Engineer: What surface does the binder cover on this Mce family protein from Mycobacteriales?

Analyst: A largely hydrophobic patch spanning helices, strands and loops, with charged residues around it. All structures and outcomes here come from computation, not from measurement.

Engineer: The target sequence is MTRTRLATALAALGAVAAIAFGGYQLWQSHRLDERDDLRAAYIDTAKDGILRLTTVRSSSADADVKRLLAITSGDFRTQFASRTESYSKVVKDAAVTSKGTIISVGVERFDDDTATLLVAAHSEITNKGTTAPETRDYRFRVVVTNGDPQTISKVDFVL

The starting minibinder is QKSPKFEVAAVNAFFIVLIFLANYDDDDDDDDDEEFLEYLAEELEYISDFSDNGEVSELADALLEAVKDGDVDKAIEIIEKMIKL

Co-folded model of the target and the binder:
């Protein structure tokens, strides 16, 4: 009788411990997945933003600049927005087209609110009279602000 | 007189200026500003190599000064003059 009650009590304690451990493991797995998803979203936003920043055509300069502004926020957006007509005019007047590609992206840091990313990009830049494109390589430090949608709030050169 | 490489370099110089001036802070005078101005000067030296026109060198010097001062409107005016040469 006493041995059977002890065995039942130990089995019940074992079952509770297994349920608690399993619940803890599921919670941990969800937290890691969420951080991986957040990191990937920050990377995608930075890549998209730098592609828009480095890709402009003289034939569509106004639309290209608007596409860039659509993913920006904060002081960067405000400062850049006040200069978009001038930039578009210069691109059109010079008959220049730039085509950007991403070389690499690294995450310097991130949290739930922001990320800082390092982005290496390559531009092939042509003028209407060009027989071969000019190339430029850039290294950017990009701040992405989290939100729905995520936005680029700062872009600096890494020199 | 002007080559296609001149126009490419001028637009790239404007792109560089826009990125810098978007982050300009009158109260911040650190080594990043000097390193950036050297970066811009390298592109402007490239422009000068493709022009026989002494006005390009003068405009390049004026552009560097406007950027040092954080004078965005002046910098834009100078770039537009360069492209019209």
């Amino acid at each position: 009788m006493t041995r059977t009650r002890l065995a039942t009590a130990l089995a019940a304690l074992g079952a509770v411990a297994a349920i608690a451990f399993g619940g803890y493991q599921l919670w941990q797995s969800h937290r890691l997945d969420e951080r991986d998803d957040l990191r990937a979203a920050y990377i995608d936003t930075a890549k998209d933003g730098i592609l828009r920043l480095t890709t402009v055509r003289s034939s569509s300069a106004d639309a290209d600049v608007k596409r860039l502004l659509a993913i920006t926020s904060g002081d960067f957006r405000t400062q850049f927005a006040s200069r978009t007509e001038s930039y578009s005019k210069v691109v059109k007047d010079a008959a220049v087209t730039s085509k950007g590609t991403i070389i690499s992206v690294g995450v310097e840091r991130f949290d739930d609110d922001t990320a800082t990313l390092l982005v290496a990009a390559h531009s092939e830049i042509t003028n209407k009279g060009t027989t071969a494109p000019e190339t430029r390589d850039y290294r950017f430090r990009v701040v992405v602000t989290n939100g729905d949608p995520q936005t680029i709030s700062k872009v600096d050169f890494v020199l | 007189q002007k080559s296609p490489k001149f126009e490419v370099a001028a637009v790239n110089a404007f792109f560089i200026v826009l990125i810098f001036l978007a982050n300009y802070d009158d109260d911040d005078d650190d080594d990043d500003d000097e390193e950036f101005l050297e970066y811009l000067a390298e592109e402007l030296e490239y422009i000068s190599d493709f022009s026989d026109n002494g006005e390009v060198s003068e405009l390049a010097d004026a552009l560097l000064e406007a950027v040092k001062d954080g004078d965005v409107d002046k910098a834009i005016e100078i770039i537009e003059k360069m492209i019209k040469l």

With that as the reference, the first step is K5→R/A9→V/F14→D/E35→I. How does it fare?

Analyst: It comes out far behind in the prediction, with no reliable placement on the target. Binder F14 lies against target S86, Y87 and V90, where aspartate would probably bury a charge, though any of the mutations could contribute.

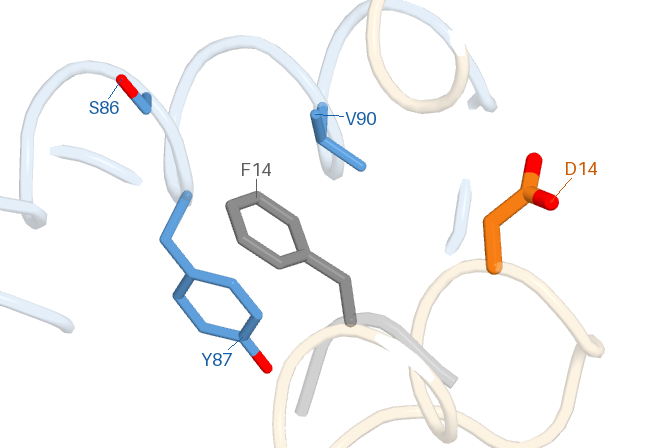
F14→D, overlaid on the earlier pose, beside target S86, Y87 and V90, with the old side chain gray, the new orange and target residues blue. Throughout, dashed lines are the polar contacts of just the one model drawn; some don't hold up in repeat predictions, and the text doesn't count them.

Engineer: What about P4→A/Y39→M/Y46→E/V72→E?

Analyst: That is predicted to bind more weakly. The glutamates form salt bridges, binder E46 with target R136 and binder E72 with target R83. But binder A4 loses proline's contacts with target N127 and G129, M39 trades target L159 for Y138, and Y46's hydrogen bond to target E134 goes. The new charge pairs apparently don't compensate.

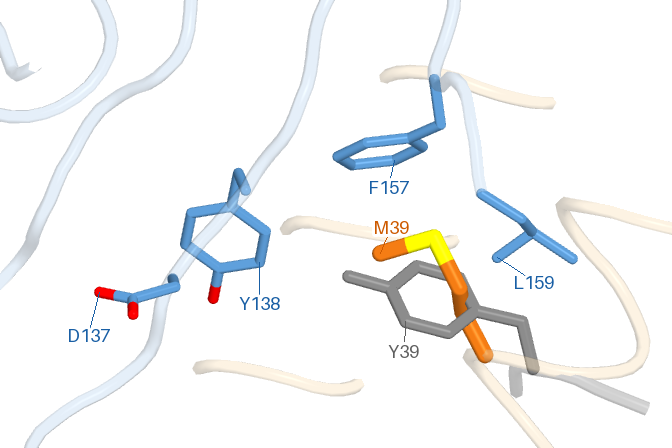
Y39→M with target Y138, F157 and L159.

Engineer: And I19→R/I76→L?

Analyst: The prediction puts it far behind, and the binding mode becomes uncertain. Binder I19 nestles against target L53, V155, D156 and F157. Arginine plausibly fits that mostly nonpolar site poorly, although the leucine's effect can't be separated.

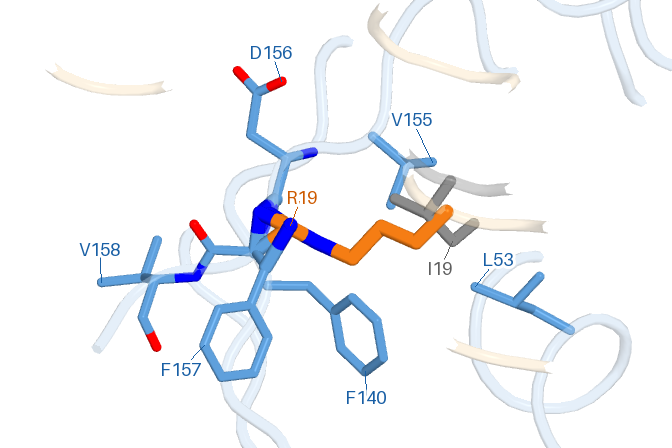
I19→R with target L53, V155, D156 and F157.

Engineer: How does A9→S/V11→Y/F14→H/E35→L do?

Analyst: Much weaker binding is predicted, again without a trustworthy pose. Tyrosine may be too large where binder V11 meets target V96, and histidine too polar beside target Y87 and V90. Both explanations are guesses.

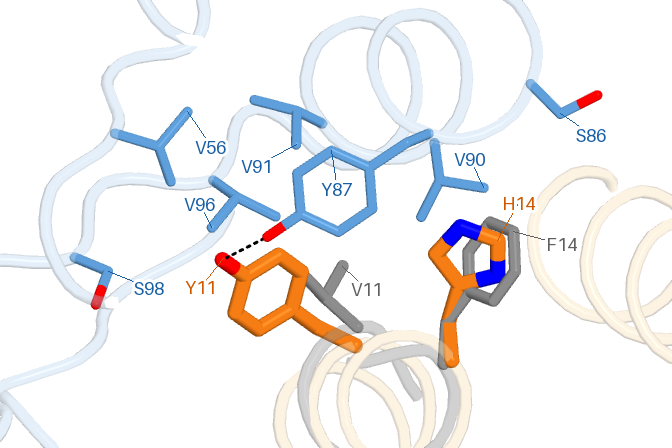
V11→Y and F14→H with target Y87, V90 and V96.

Engineer: Next is I16→V/L18→E/E80→R/I83→T.

Analyst: It falls far behind in the prediction. Binder E18 pairs with target R83 but gives up leucine's packing on target F80 and Y87. Binder T83 only grazes target V90 and D93, and R80 brings a positive charge near target K89. Binder V16 still reaches target F157. Lost hydrophobic cover and charge repulsion are both plausible costs.

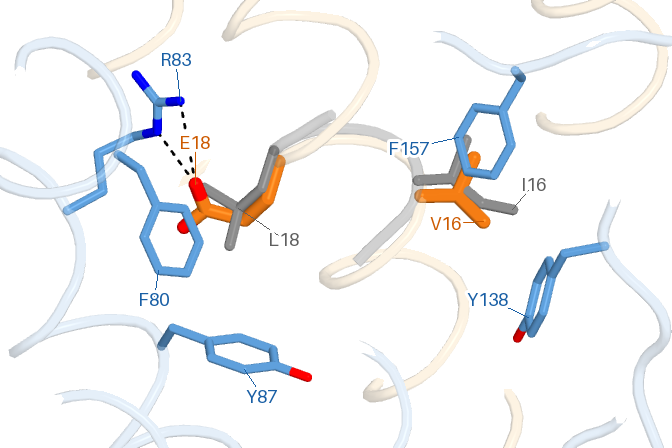
L18→E and I16→V with target F80, R83, Y87 and F157.

Engineer: What happens with P4→M/V8→R?

Analyst: Predicted binding is much weaker. Binder R8 makes a salt bridge with target E134 and a hydrogen bond to T130, while binder M4 touches target N127 but leaves G129 and T130. Binder K5 loses its own bridge to target E134, so arginine may merely displace an existing partner.

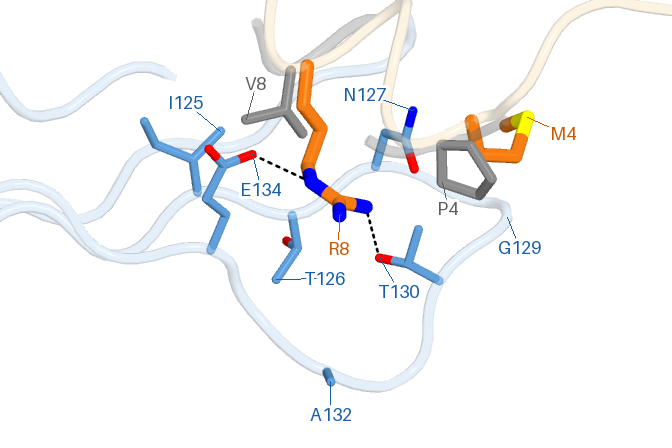
V8→R and P4→M with target I125, N127, T130 and E134.

Engineer: And F15→N/I16→L/I19→V/E80→F?

Analyst: This variant trails far behind in the prediction. Binder F15 fills a site lined by target L53, Y87, Y138, F140 and F157, whereas asparagine only hydrogen-bonds to Y87. Binder V19 keeps just target F157. Emptying this central patch probably outweighs the new packing of binder L16 on target Y138 and binder F80 on target K89 and V90.

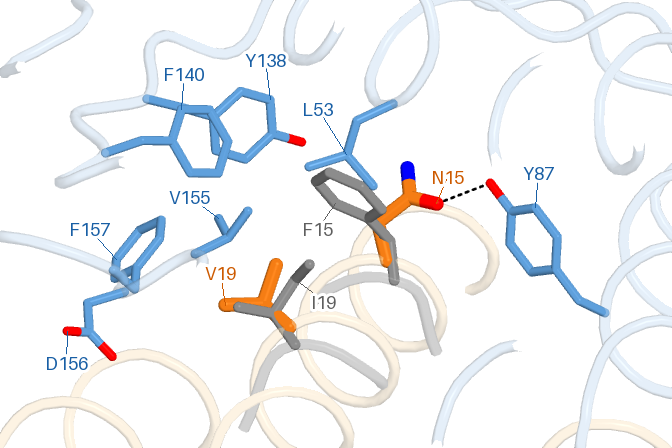
I19→V and F15→N with target L53, Y87, Y138 and F157.

Engineer: What does F14→M/L21→F give?

Analyst: It is predicted to bind more tightly and becomes the reference. Binder M14 keeps target Y87 and V90 while releasing S86, and binder V11 now reaches target V90 too. Position 21 only brushes target Q79 with either side chain. Flexible methionine may let the helix settle better, but the contacts don't clearly explain the gain, and neither mutation is tested alone.

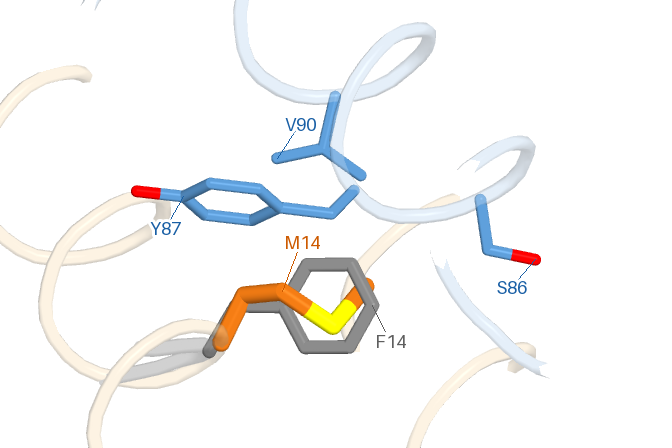
F14→M with target S86, Y87 and V90.

Engineer: On that reference, what about A9→E/L18→F/I76→F/I83→K?

Analyst: It lands far behind in the prediction. Binder E9 gains a salt bridge to target R136, and binder K83 hydrogen-bonds to the backbone of target D93. However, binder F18 loses target R83, which binder F76 still touches, and the bridge from binder K5 to target E134 breaks. The bulkier rings might shift the binder.

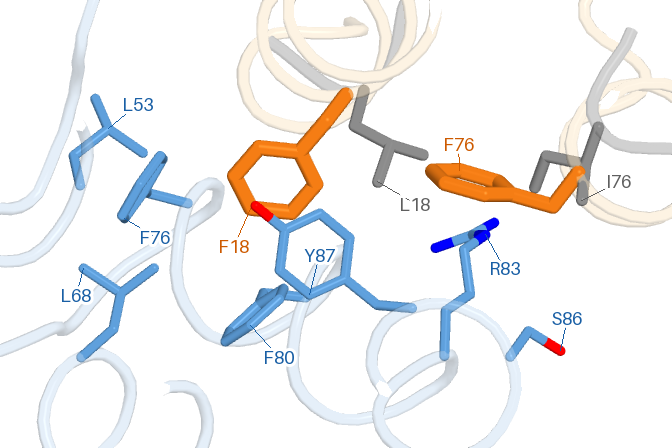
L18→F and I76→F with target F80, R83 and Y87.

Engineer: Then V11→T/A22→F/Y46→F/K84→Y?

Analyst: Binding is expected to be much weaker. Binder T11 puts a hydroxyl among valines and loses target V91, and binder F46 slips away from target R136. Binder F22 adds target Q79 and F80, but binder L18 loses that F80 contact, which suggests crowding. Hydrogen bonds from binder Y84 to target K89 and D93 don't rescue the set.

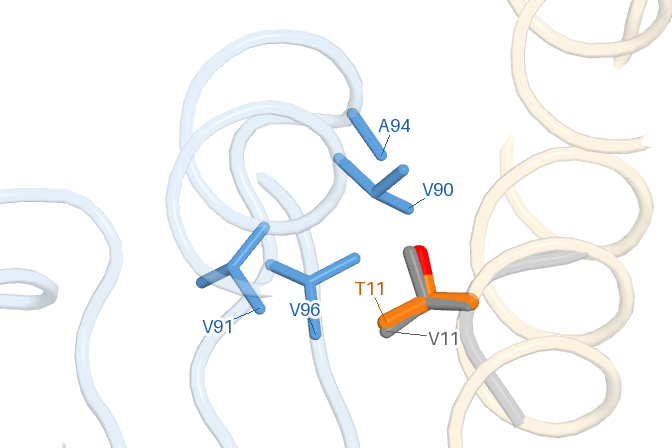
V11→T with target V90, V91 and V96.

Engineer: How about V8→I/N12→T/N23→S/E35→N?

Analyst: This comes out ahead in the prediction and is the new reference. Binder I8 extends from target I125 and E134 onto T126 and N127. Binder N35 hydrogen-bonds to the backbone of target F157 and packs along F157 to L159, while binder D32 gains a salt bridge with target R141. These gains seem to outweigh the hydrogen bonds lost at binder positions 12 and 23, to target Y138 and D156 respectively. No single mutation can take the credit.

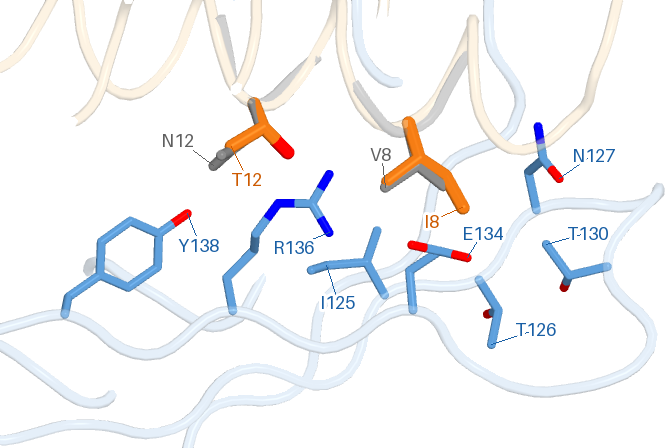
V8→I and N12→T with target I125, T126, N127, R136 and Y138.

Engineer: From there, A9→E/S23→Y/E38→M/Y46→D?

Analyst: The predicted result is far behind. Binder Y23 reaches target F76 but loses serine's hydrogen bond to the backbone of target V155. Binder D46 scarcely meets target R136, and binder E9 pairs with that arginine while sitting near the like-charged target E134. Binder M38 still contacts target L159. The lost bond and the clustered acids may both hurt.

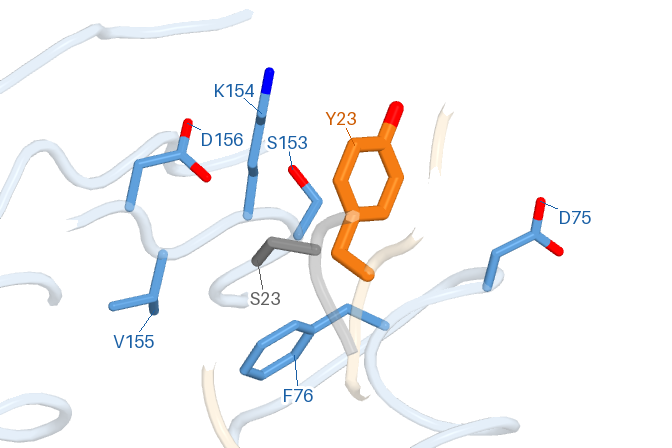
S23→Y with target F76, K154 and V155.

Engineer: What about Y39→V/I76→E?

Analyst: It is predicted to bind more weakly. Binder Y39 lies across target Y138, F157 and L159 and hydrogen-bonds to the backbone of R139 and V158. Valine retains only the F157 contact. That loss probably exceeds what binder E76 gains from a salt bridge with target R83 and a hydrogen bond to S86.

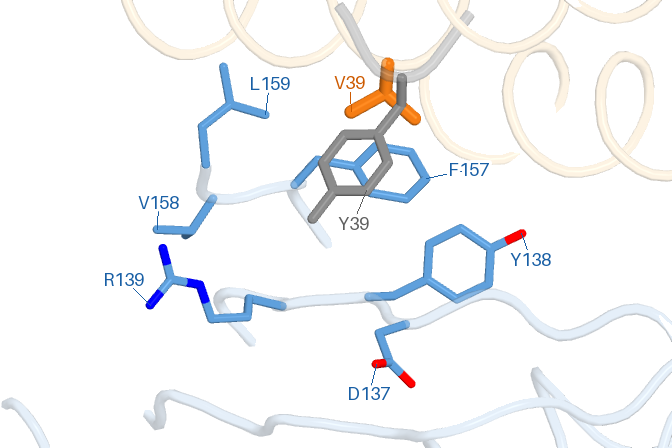
Y39→V with target Y138, R139, F157, V158 and L159.

Engineer: And F15→Y/L18→F?

Analyst: The pair comes out behind in the prediction. Both positions keep their partners, and binder Y15 adds a hydrogen bond to the backbone of target L53, so the contacts don't account for the drop. Burying a hydroxyl or fitting a larger ring may carry a cost.

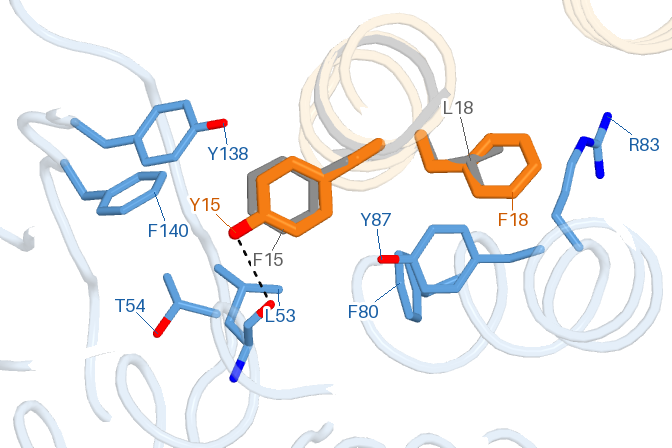
F15→Y and L18→F with target L53, F80, R83, Y87 and Y138.

Engineer: What does F15→M/Y24→N do?

Analyst: Predicted binding is about level, and the reference stays. Binder M15 holds target Y87 and Y138 but not L53. Position 24, in a binder loop, has no lasting target contact either way. Position 15 may therefore need nonpolar bulk more than an aromatic ring.

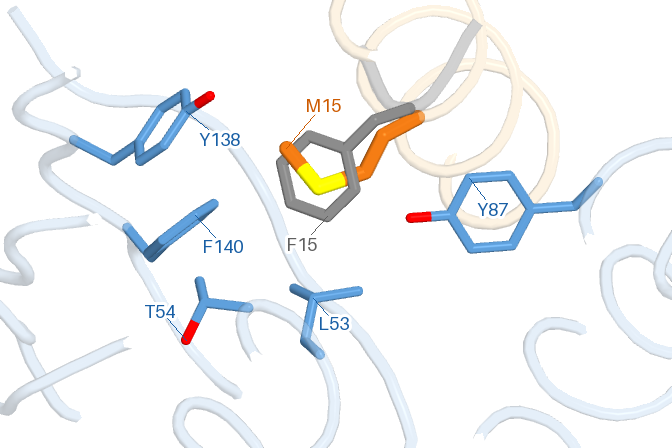
F15→M with target L53, Y87 and Y138.

Engineer: Which design is best overall?

Analyst: The one carrying V8→I/N12→T/F14→M/L21→F/N23→S/E35→N. It comes out far ahead of the start in the prediction, with a confidently modelled interface. Its sequence is QKSPKFEIAAVTAMFIVLIFFASYDDDDDDDDDENFLEYLAEELEYISDFSDNGEVSELADALLEAVKDGDVDKAIEIIEKMIKL

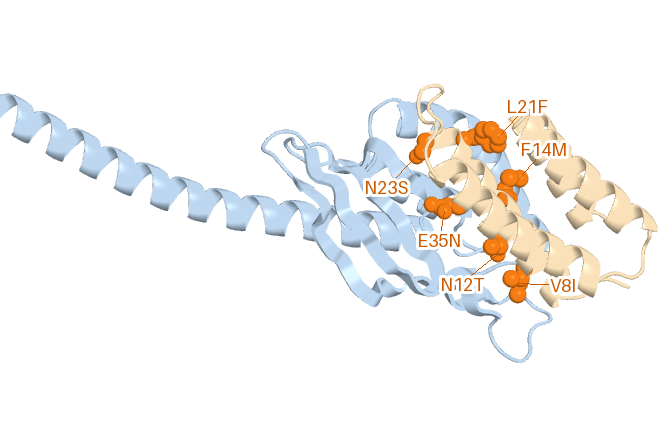
The final complex, with the target pale blue, the binder pale orange and side chains that differ from the start as orange spheres.

Engineer: So what does this target want from a binder?

Analyst: The predictions favor a nonpolar face on the binder's first helix: I8 against target I125, V11 and M14 by target V90, phenylalanine or methionine at 15 between target Y87 and Y138, L18 on target F80, and I19 against target L53 and F157. Around that face they favor binder S23, N35 and Y39 hydrogen-bonding to the target backbone, and binder K5 paired with target E134.

They disfavor charged or polar side chains on that face, larger rings at binder positions 11, 18 and 22, and salt bridges gained at the expense of packing. Since the mutations come in groups, each preference for a single position remains an inference.